The target was a bacterial plasmid stabilization system protein.

Target sequence: MAENKRYKVIVSDRAKRMLGTHIRFMAQVNKEATAAKKKDIITAMRSLCQMPQRLPLFKELYITPNKYHKMFLEKWYLVLYQIQDDTVYVDYILDCRKDYSWLIR

Starting minibinder sequence: NNLSEEQIFRLLLESQLLLASAQDRGNDKALVQQAIDTLRFAFERADKPSQIKAIIYNLRYALDTGVLDEDAKKEVEALLKEAESQ

Structure prediction before any mutation:
């Protein structure tokens, strides 16, 4: 029963703004691929409606330890979210990629 | 003392968190300055081309947030020019 519990997923205004910036930078490389990547990110965040506890806690940086779960998306993005009651709150979407060779001057 | 690749990466994530927090708090100048100081600290201790490229990306990210006042923009732009010269 608990494993099939459905959570409401809320993406914060902060996380939406961070995503917008990341999408803008991605579009500099390939506008068509950007739409597909945006869809993949949104789909991944929506997947948190089921078993959001399955992903590990985030223990690093100057954020309160263990406050956030982390989801790595395609080695480029780190999604930080909290679980409160029946709701998942996505609070940050960080760019964590290590290959910037695509970056235009 | 140069920092490891992992240590640089964590500083860059911290700068993104600080900028997001500053934006939520009315473009808080102290948080913006702390983000800039974090990026500068990383740049001063990076010694690999891949680390410098990652720092350049995050400096450009900071400029695009809309959270920087004119003085902060000038500081980031100066640091960006210095990083790009390497």
């Amino acid at each position: 029963m608990a494993e099939n519990k459905r959570y409401k997923v809320i993406v914060s205004d902060r996380a939406k703004r961070m995503l917008g910036t990341h999408i803008r930078f991605m579009a500099q490389v390939n506008k068509e691929a950007t739409a597909a990547k945006k869809k993949d990110i949104i789909t991944a965040m929506r997947s948190l409606c089921q078993m959001p506890q399955r992903l590990p806690l985030f223990k690093e940086l100057y954020i309160t330890p263990n406050k956030y779960h982390k989801m790595f998306l395609e080695k480029w993005y780190l999604v930080l979210y909290q679980i409160q009651d029946d709701t998942v709150y996505v609070d940050y979407i960080l760019d964590c990629r290590k290959d910037y060779s695509w970056l235009i001057r | 003392n140069n920092l490891s690749e992992e240590q640089i990466f964590r500083l860059l994530l911290e700068s993104q968190l600080l900028l997001a927090s500053a934006q939520d708090r009315g473009n808080d100048k102290a948080l913006v300055q702390q983000a800039i100081d974090t990026l500068r600290f990383a740049f001063e201790r990076a010694d690999k081309p891949s680390q410098i490229k990652a720092i350049i990306y995050n400096l450009r990210y900071a400029l695009d947030t809309g959270v920087l006042d004119e003085d902060a923009k000038k500081e980031v732009e100066a640091l960006l020019k210095e990083a790009e010269s390497q």

All structures here were modeled, and the binding outcomes are predictions from them, not measurements.

The first design made the substitution R60W in the binder's helix 3, where the arginine had rested against target F25. Given R60W, the model expected essentially unaltered binding, so the starting sequence remained the baseline. Tryptophan also lay against F25, which suggested that either side chain could cover that ring.

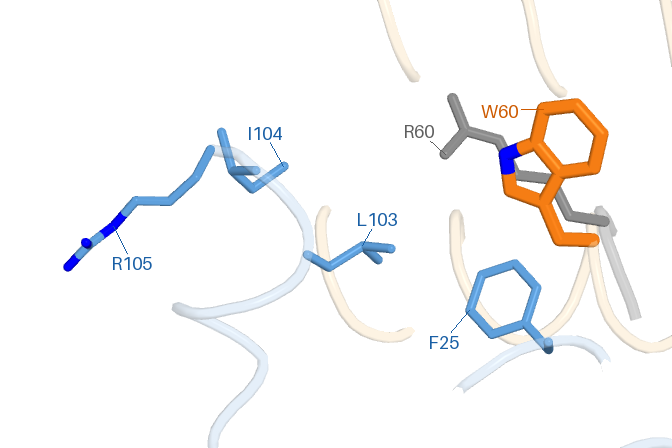
R60W near target F25, L103, I104 and R105, with the old side chain in gray, the new one in orange and target residues in blue. The close-ups each come from a single predicted structure, whose polar contacts are dashed; the discussion ignores those that don't recur across predictions.

Next, R60A was paired with Y61Q. Binder R60 had touched target F25, and Y61 had covered target T21 and H22. From what the model said, the pair likely diminished binding, and it was dropped. The binder could not be placed reliably. Shrinking two neighboring side chains may have removed too much packing surface.

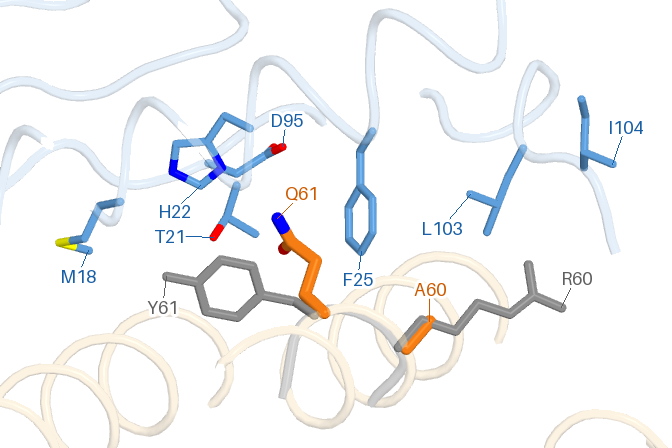
Y61Q and R60A laid onto the earlier design's pose, near target T21, H22 and F25.

S21D changed a helix 1 serine that had no consistent contact with the target. As a result, predicted affinity increased, and this design became the baseline. The aspartate formed a salt bridge with target R14 and hydrogen bonds with target Y62 and Y92, probably reaching polar partners that serine was too short to engage.

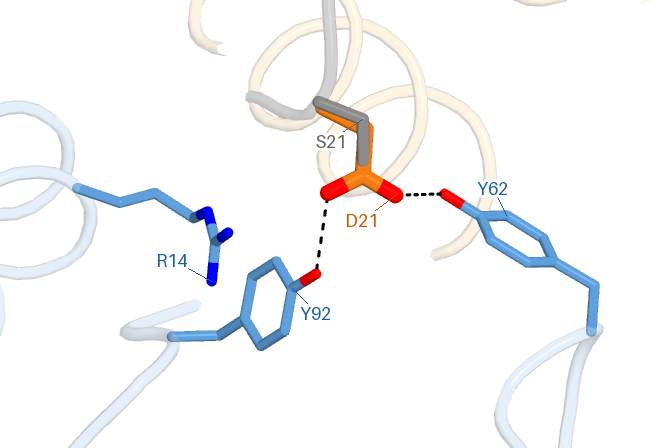
S21D with target R14, Y62 and Y92.

R10M and D24N came together. Binder R10 had paired with target E60 and touched L61, while binder D24 had formed salt bridges with target R14 and R17. With both substitutions, the binder's predicted hold loosened greatly, and neither was kept. No dependable pose emerged. Removing charge pairs at both ends of helix 1 was a plausible cause, though the two effects could not be separated.

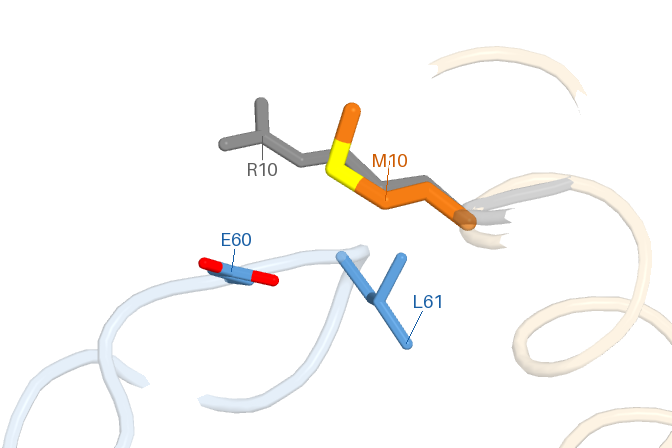
R10M laid onto the earlier design's pose, beside target E60 and L61.

Q16E altered a binder glutamine that hydrogen-bonded to the backbone of target D95. Given this substitution, the model expected about the same binding, and the baseline stood. Glutamate kept that bond, added one to target H22 and touched M18 and L94. Losses elsewhere, including the salt bridge from binder D21 to target R14, may have offset these additions.

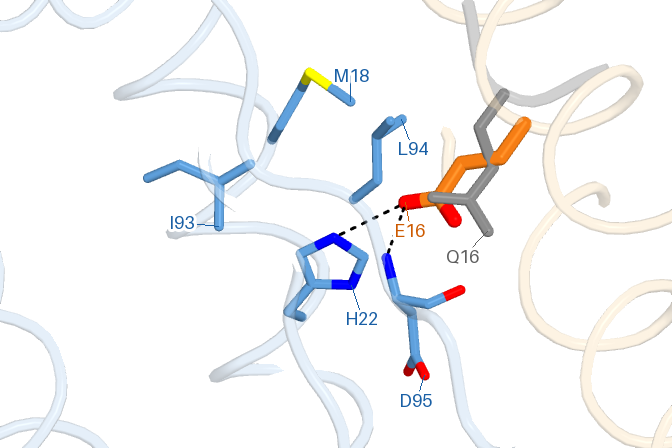
Q16E among target M18, H22, L94 and D95.

Q16T replaced the same glutamine, the partner of the target's D95 backbone. According to the model, it likely weakened binding, so Q16 stayed. Threonine touched target L94 but made no bond to D95, and binder L13 and A20 lost some packing. Since glutamate had been tolerated, reaching that backbone seemed to matter more than charge.

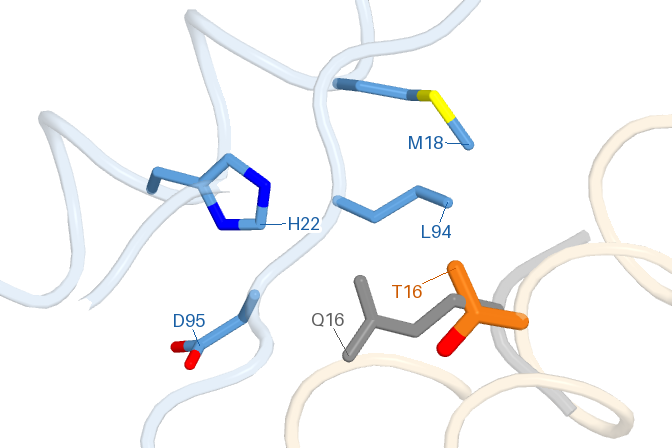
Q16T among target M18, H22, L94 and D95.

The next design combined Y57S and D64E in helix 3. Y57 had nestled among target F25, Y100, W102 and L103 and hydrogen-bonded to D95. Binder D64 had touched target T21 and F25 and paired with R24. Computed affinity decreased as a result, and the pair was set aside. S57 only grazed target F25, D95 and R97, while E64 made hydrogen bonds with target R24 and Q28. Losing the tyrosine ring looked like the larger cost, but it was not tested alone.

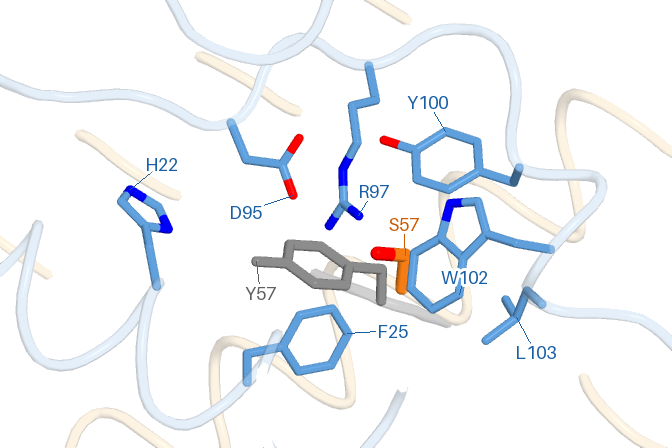
Y57S with target F25, D95, R97, Y100, W102 and L103.

S50P and Y57R changed a binder serine with no lasting target contact and that same tyrosine in the target's aromatic cluster. With these, the modeled grip loosened sharply, and the baseline was retained. The model found no trustworthy placement. Arginine may have fitted poorly where the ring had been, and proline may have disturbed helix 3.

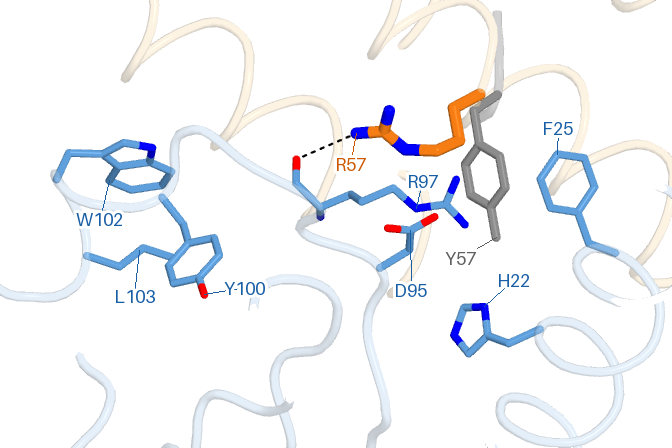
Y57R with target F25, D95, R97, Y100 and W102.

D64F replaced the binder aspartate that lay against target T21 and F25 and formed a salt bridge with R24. Given D64F, the model expected improved binding, and it joined S21D in the baseline. The phenylalanine packed against target T21, R24, F25 and Q28, and binder A20 gained a backbone hydrogen bond to target R17. Covering this patch was apparently worth more than the salt bridge. Even polar residues such as arginine and glutamine have carbon stems that a ring can rest on.

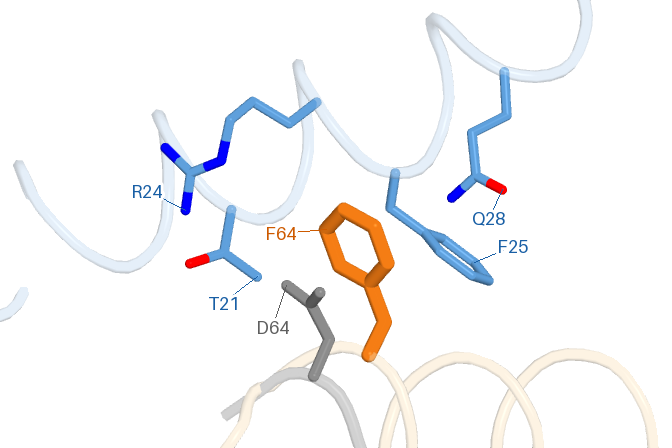
D64F with target T21, R24, F25 and Q28.

Q7V changed a helix 1 glutamine that had no regular partner on the target. From what the model said, it likely had no real effect, and it was not adopted. Valine found no partner either, as would be expected outside the interface.

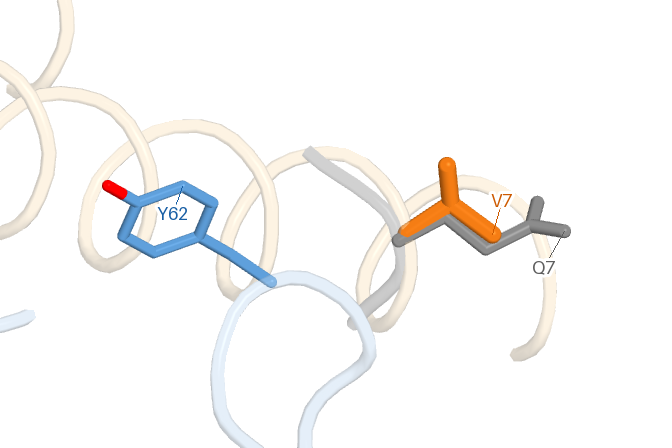
Q7V with target Y62.

E14R and L17I were then made together in helix 1. E14 had leaned on target Y62, and L17 on target I63, Y92 and L94. As a result of the pair, predicted affinity increased greatly, and both entered the baseline. Binder R14 kept the Y62 contact and formed a salt bridge with target E60, while I17 retained leucine's partners and added Y62. Farther away, binder E6 paired with target K98, and binder K53 bonded to the backbone of target S101 and L103. Turning repulsion from E60 into attraction was a likely explanation, though this design alone could not assign the credit.

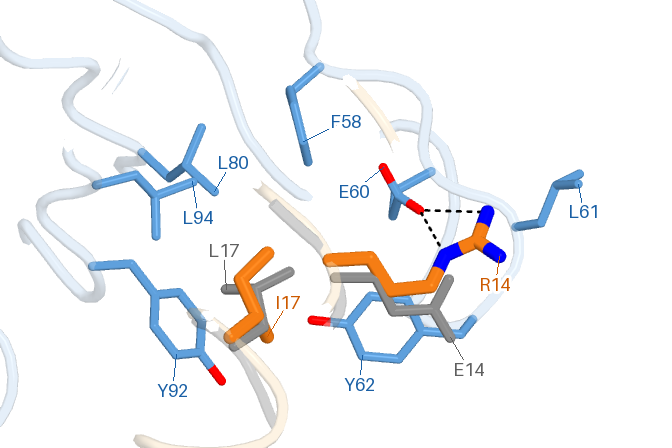
L17I and E14R with target E60, Y62, Y92 and L94.

I17L restored leucine where the binder's isoleucine touched target Y62, I63, Y92 and L94. With this reversal, the predicted hold was practically unchanged, and I17 stayed. Leucine reached the same residues. Either aliphatic side chain seemed to suit the patch, which pointed to E14R as the source of the preceding gain.

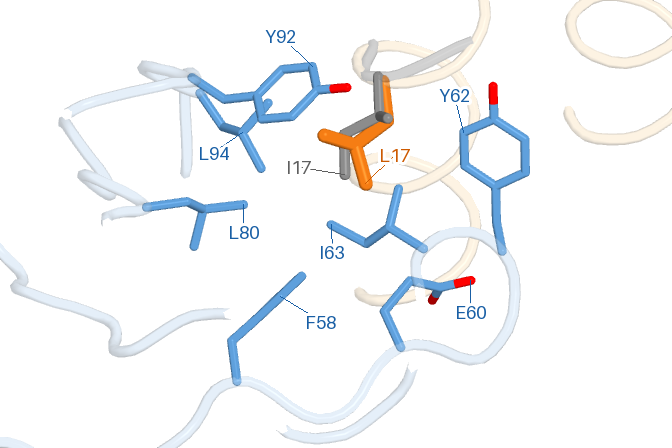
I17L with target Y62, I63, Y92 and L94.

R14N replaced the binder arginine that lay against target E60 and Y62 and paired with the glutamate's charge. Given R14N, the model expected greatly diminished binding, so arginine was kept. Asparagine still touched Y62 but lost E60, and binder K53 lost its bonds to the target backbone. This supported the idea that position 14 needed a long, positive side chain and that merely avoiding an acid was not enough.

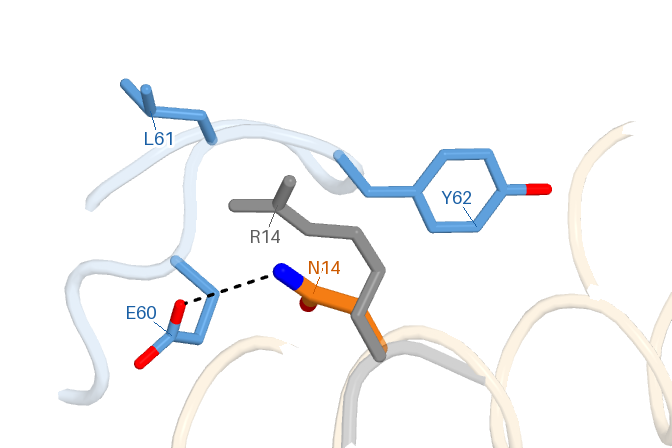
Binder R14N with target E60, L61 and Y62.

L13R was combined with D24Q. Binder L13 had sat on target L94 and C96, and D24 had bridged target R14 and R17. The model indicated that the pair likely reduced binding, and it was not carried forward. R13 kept leucine's partners and even paired with target E60, but Q24 made only a hydrogen bond to R17, and binder F9 lost target C96. The missing D24 salt bridges could explain the result, as could placing a charge on a nonpolar patch.

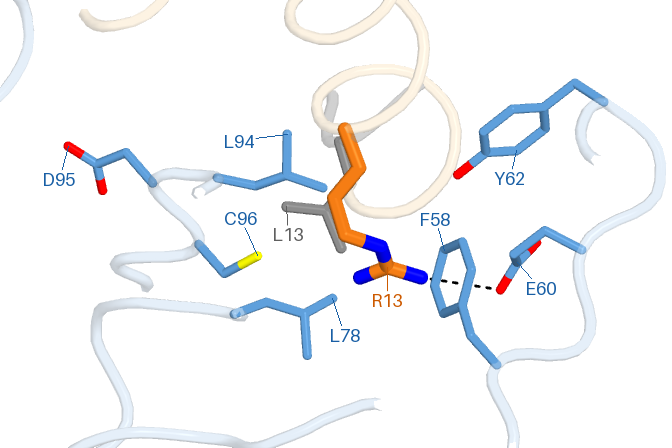
L13R with target E60, L94 and C96.

I56K changed a helix 3 isoleucine that touched target L103 and R105. Predicted affinity held roughly steady, and so the baseline did not change. Lysine gave up L103 but stayed against R105 and hydrogen-bonded to its backbone, perhaps an even trade at the target's tail.

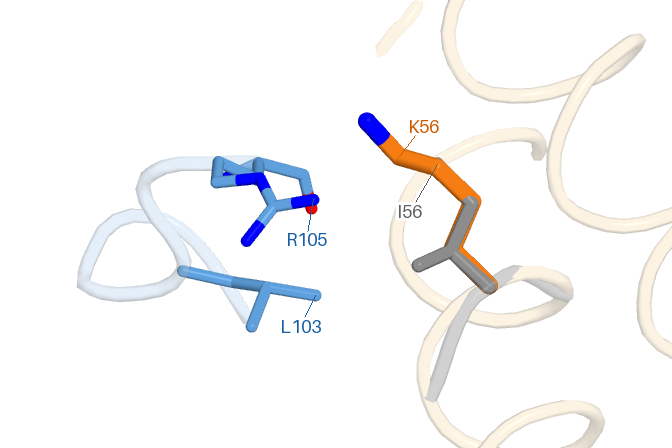
I56K with target L103 and R105.

R10A and R60F replaced two binder arginines. R10 had bonded to the backbone of target K59, and R60 to that of target I104 while also touching F25. With both changed, the computed hold loosened, and the arginines stayed. A10 only brushed target E60, and F60 kept F25 without the backbone bond. Since an aromatic residue at 60 had been tolerated earlier, R10A was a reasonable suspect, but that comparison came from a different baseline.

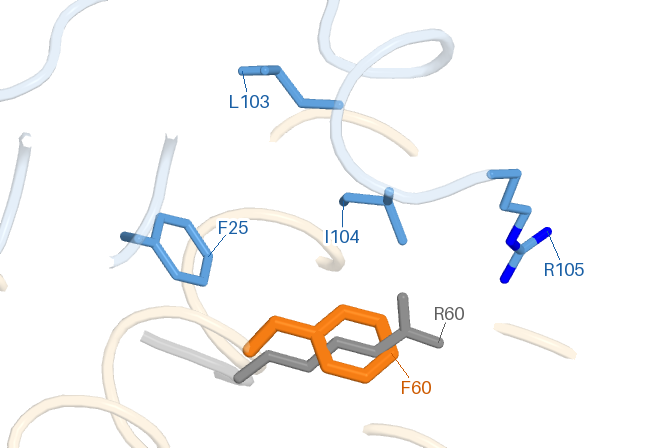
R60F with target F25, L103, I104 and R105.

R60I came with F64Y. Binder R60 had engaged target F25 and I104, and F64 had covered target T21, R24, F25 and Q28. Given the pair, the model expected far weaker binding, and it was discarded. Neither new side chain stayed in contact with the target. A branched residue in the helix or the added hydroxyl might have unseated this end of helix 3, but the contacts did not reveal which.

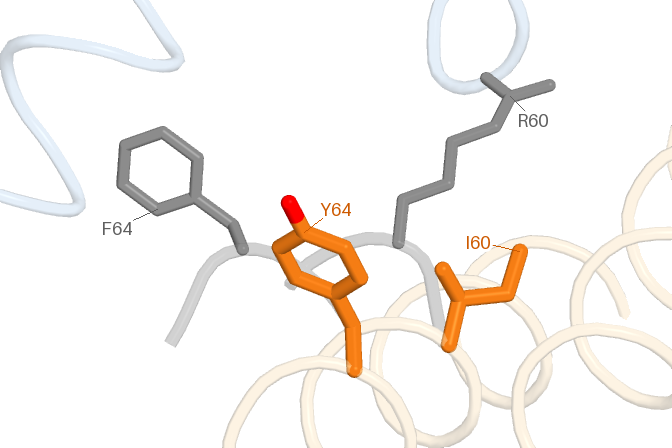
F64Y and R60I, with the old binder laid onto the new pose and no target residues drawn.

D21N neutralized the binder aspartate that paired with target R14 and hydrogen-bonded to Y92. From what the model said, it likely made little difference, and D21 was retained. Asparagine lost the salt bridge but kept the bond and packing with Y92. The benefit of S21D therefore probably owed more to reaching that tyrosine than to charge.

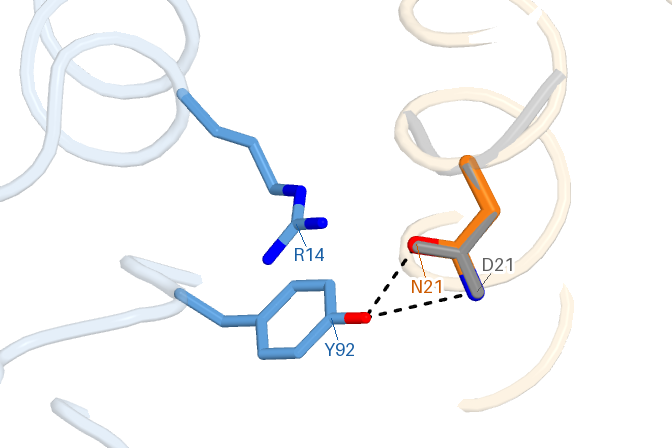
D21N with target R14 and Y92.

E6N replaced the helix 1 glutamate that formed a salt bridge with target K98. As a result, predicted affinity decreased, and E6 stayed. Asparagine scarcely reached K98, and binder K53 lost its contacts with target S101 and L103. The charge pair may have helped position the target's terminal loop against helix 3.

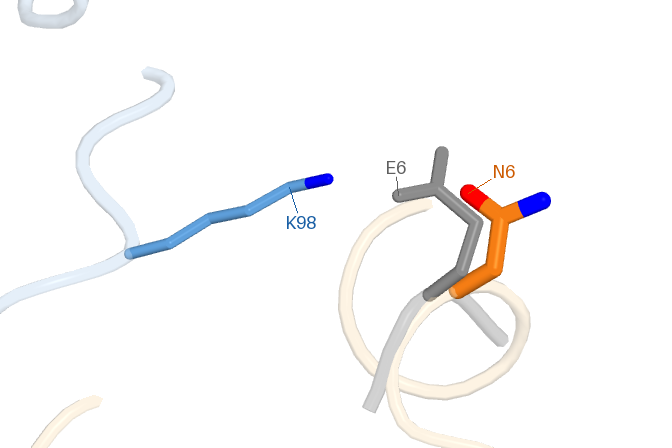
E6N with target K98.

The best design overall carried E14R, L17I, S21D and D64F. It was predicted to bind far better than the start, and its interface was modeled with confidence.

Final sequence: NNLSEEQIFRLLLRSQILLADAQDRGNDKALVQQAIDTLRFAFERADKPSQIKAIIYNLRYALFTGVLDEDAKKEVEALLKEAESQ

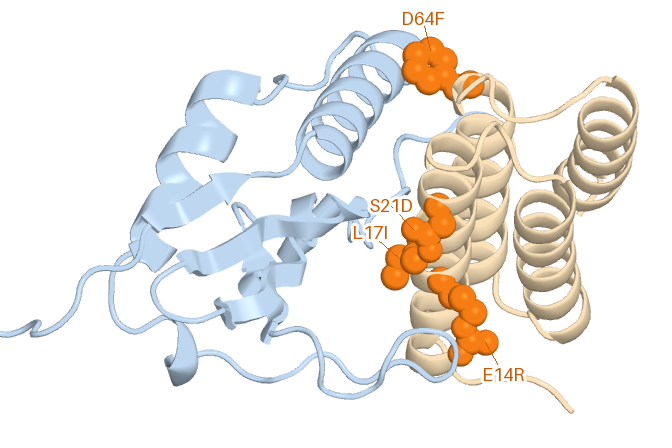
The whole final complex, with the target in pale blue, the binder in pale orange and side chains that differ from the start as orange spheres.

For this target, the predictions favored a binder helix 1 with a nonpolar center and well-matched polar residues around it. Binder L13 and either isoleucine or leucine at 17 covered the patch around target L94. Arginine at binder position 14, facing target E60, had the clearest support, while glutamate at 6 served target K98. Position 16 did best with glutamine or glutamate, long enough to reach the target's D95 backbone, and position 21 with aspartate or asparagine bonding to target Y92. Binder R10 and D24 also looked worth keeping, although they were changed only in paired substitutions.

On helix 3, the predictions favored aromatic packing: phenylalanine at 64 over target T21, R24, F25 and Q28 and, judging from paired substitutions, Y57 in the target's aromatic cluster and Y61 against target T21 and H22. Binder positions 7 and 56 each tolerated a change, as did 60 with tryptophan in the starting design. The changes to avoid were shorter neutral side chains at 6, 14 or 16, and combinations that removed the charge at 10 or 24, took the ring from 57 or 61, or joined R60I with F64Y.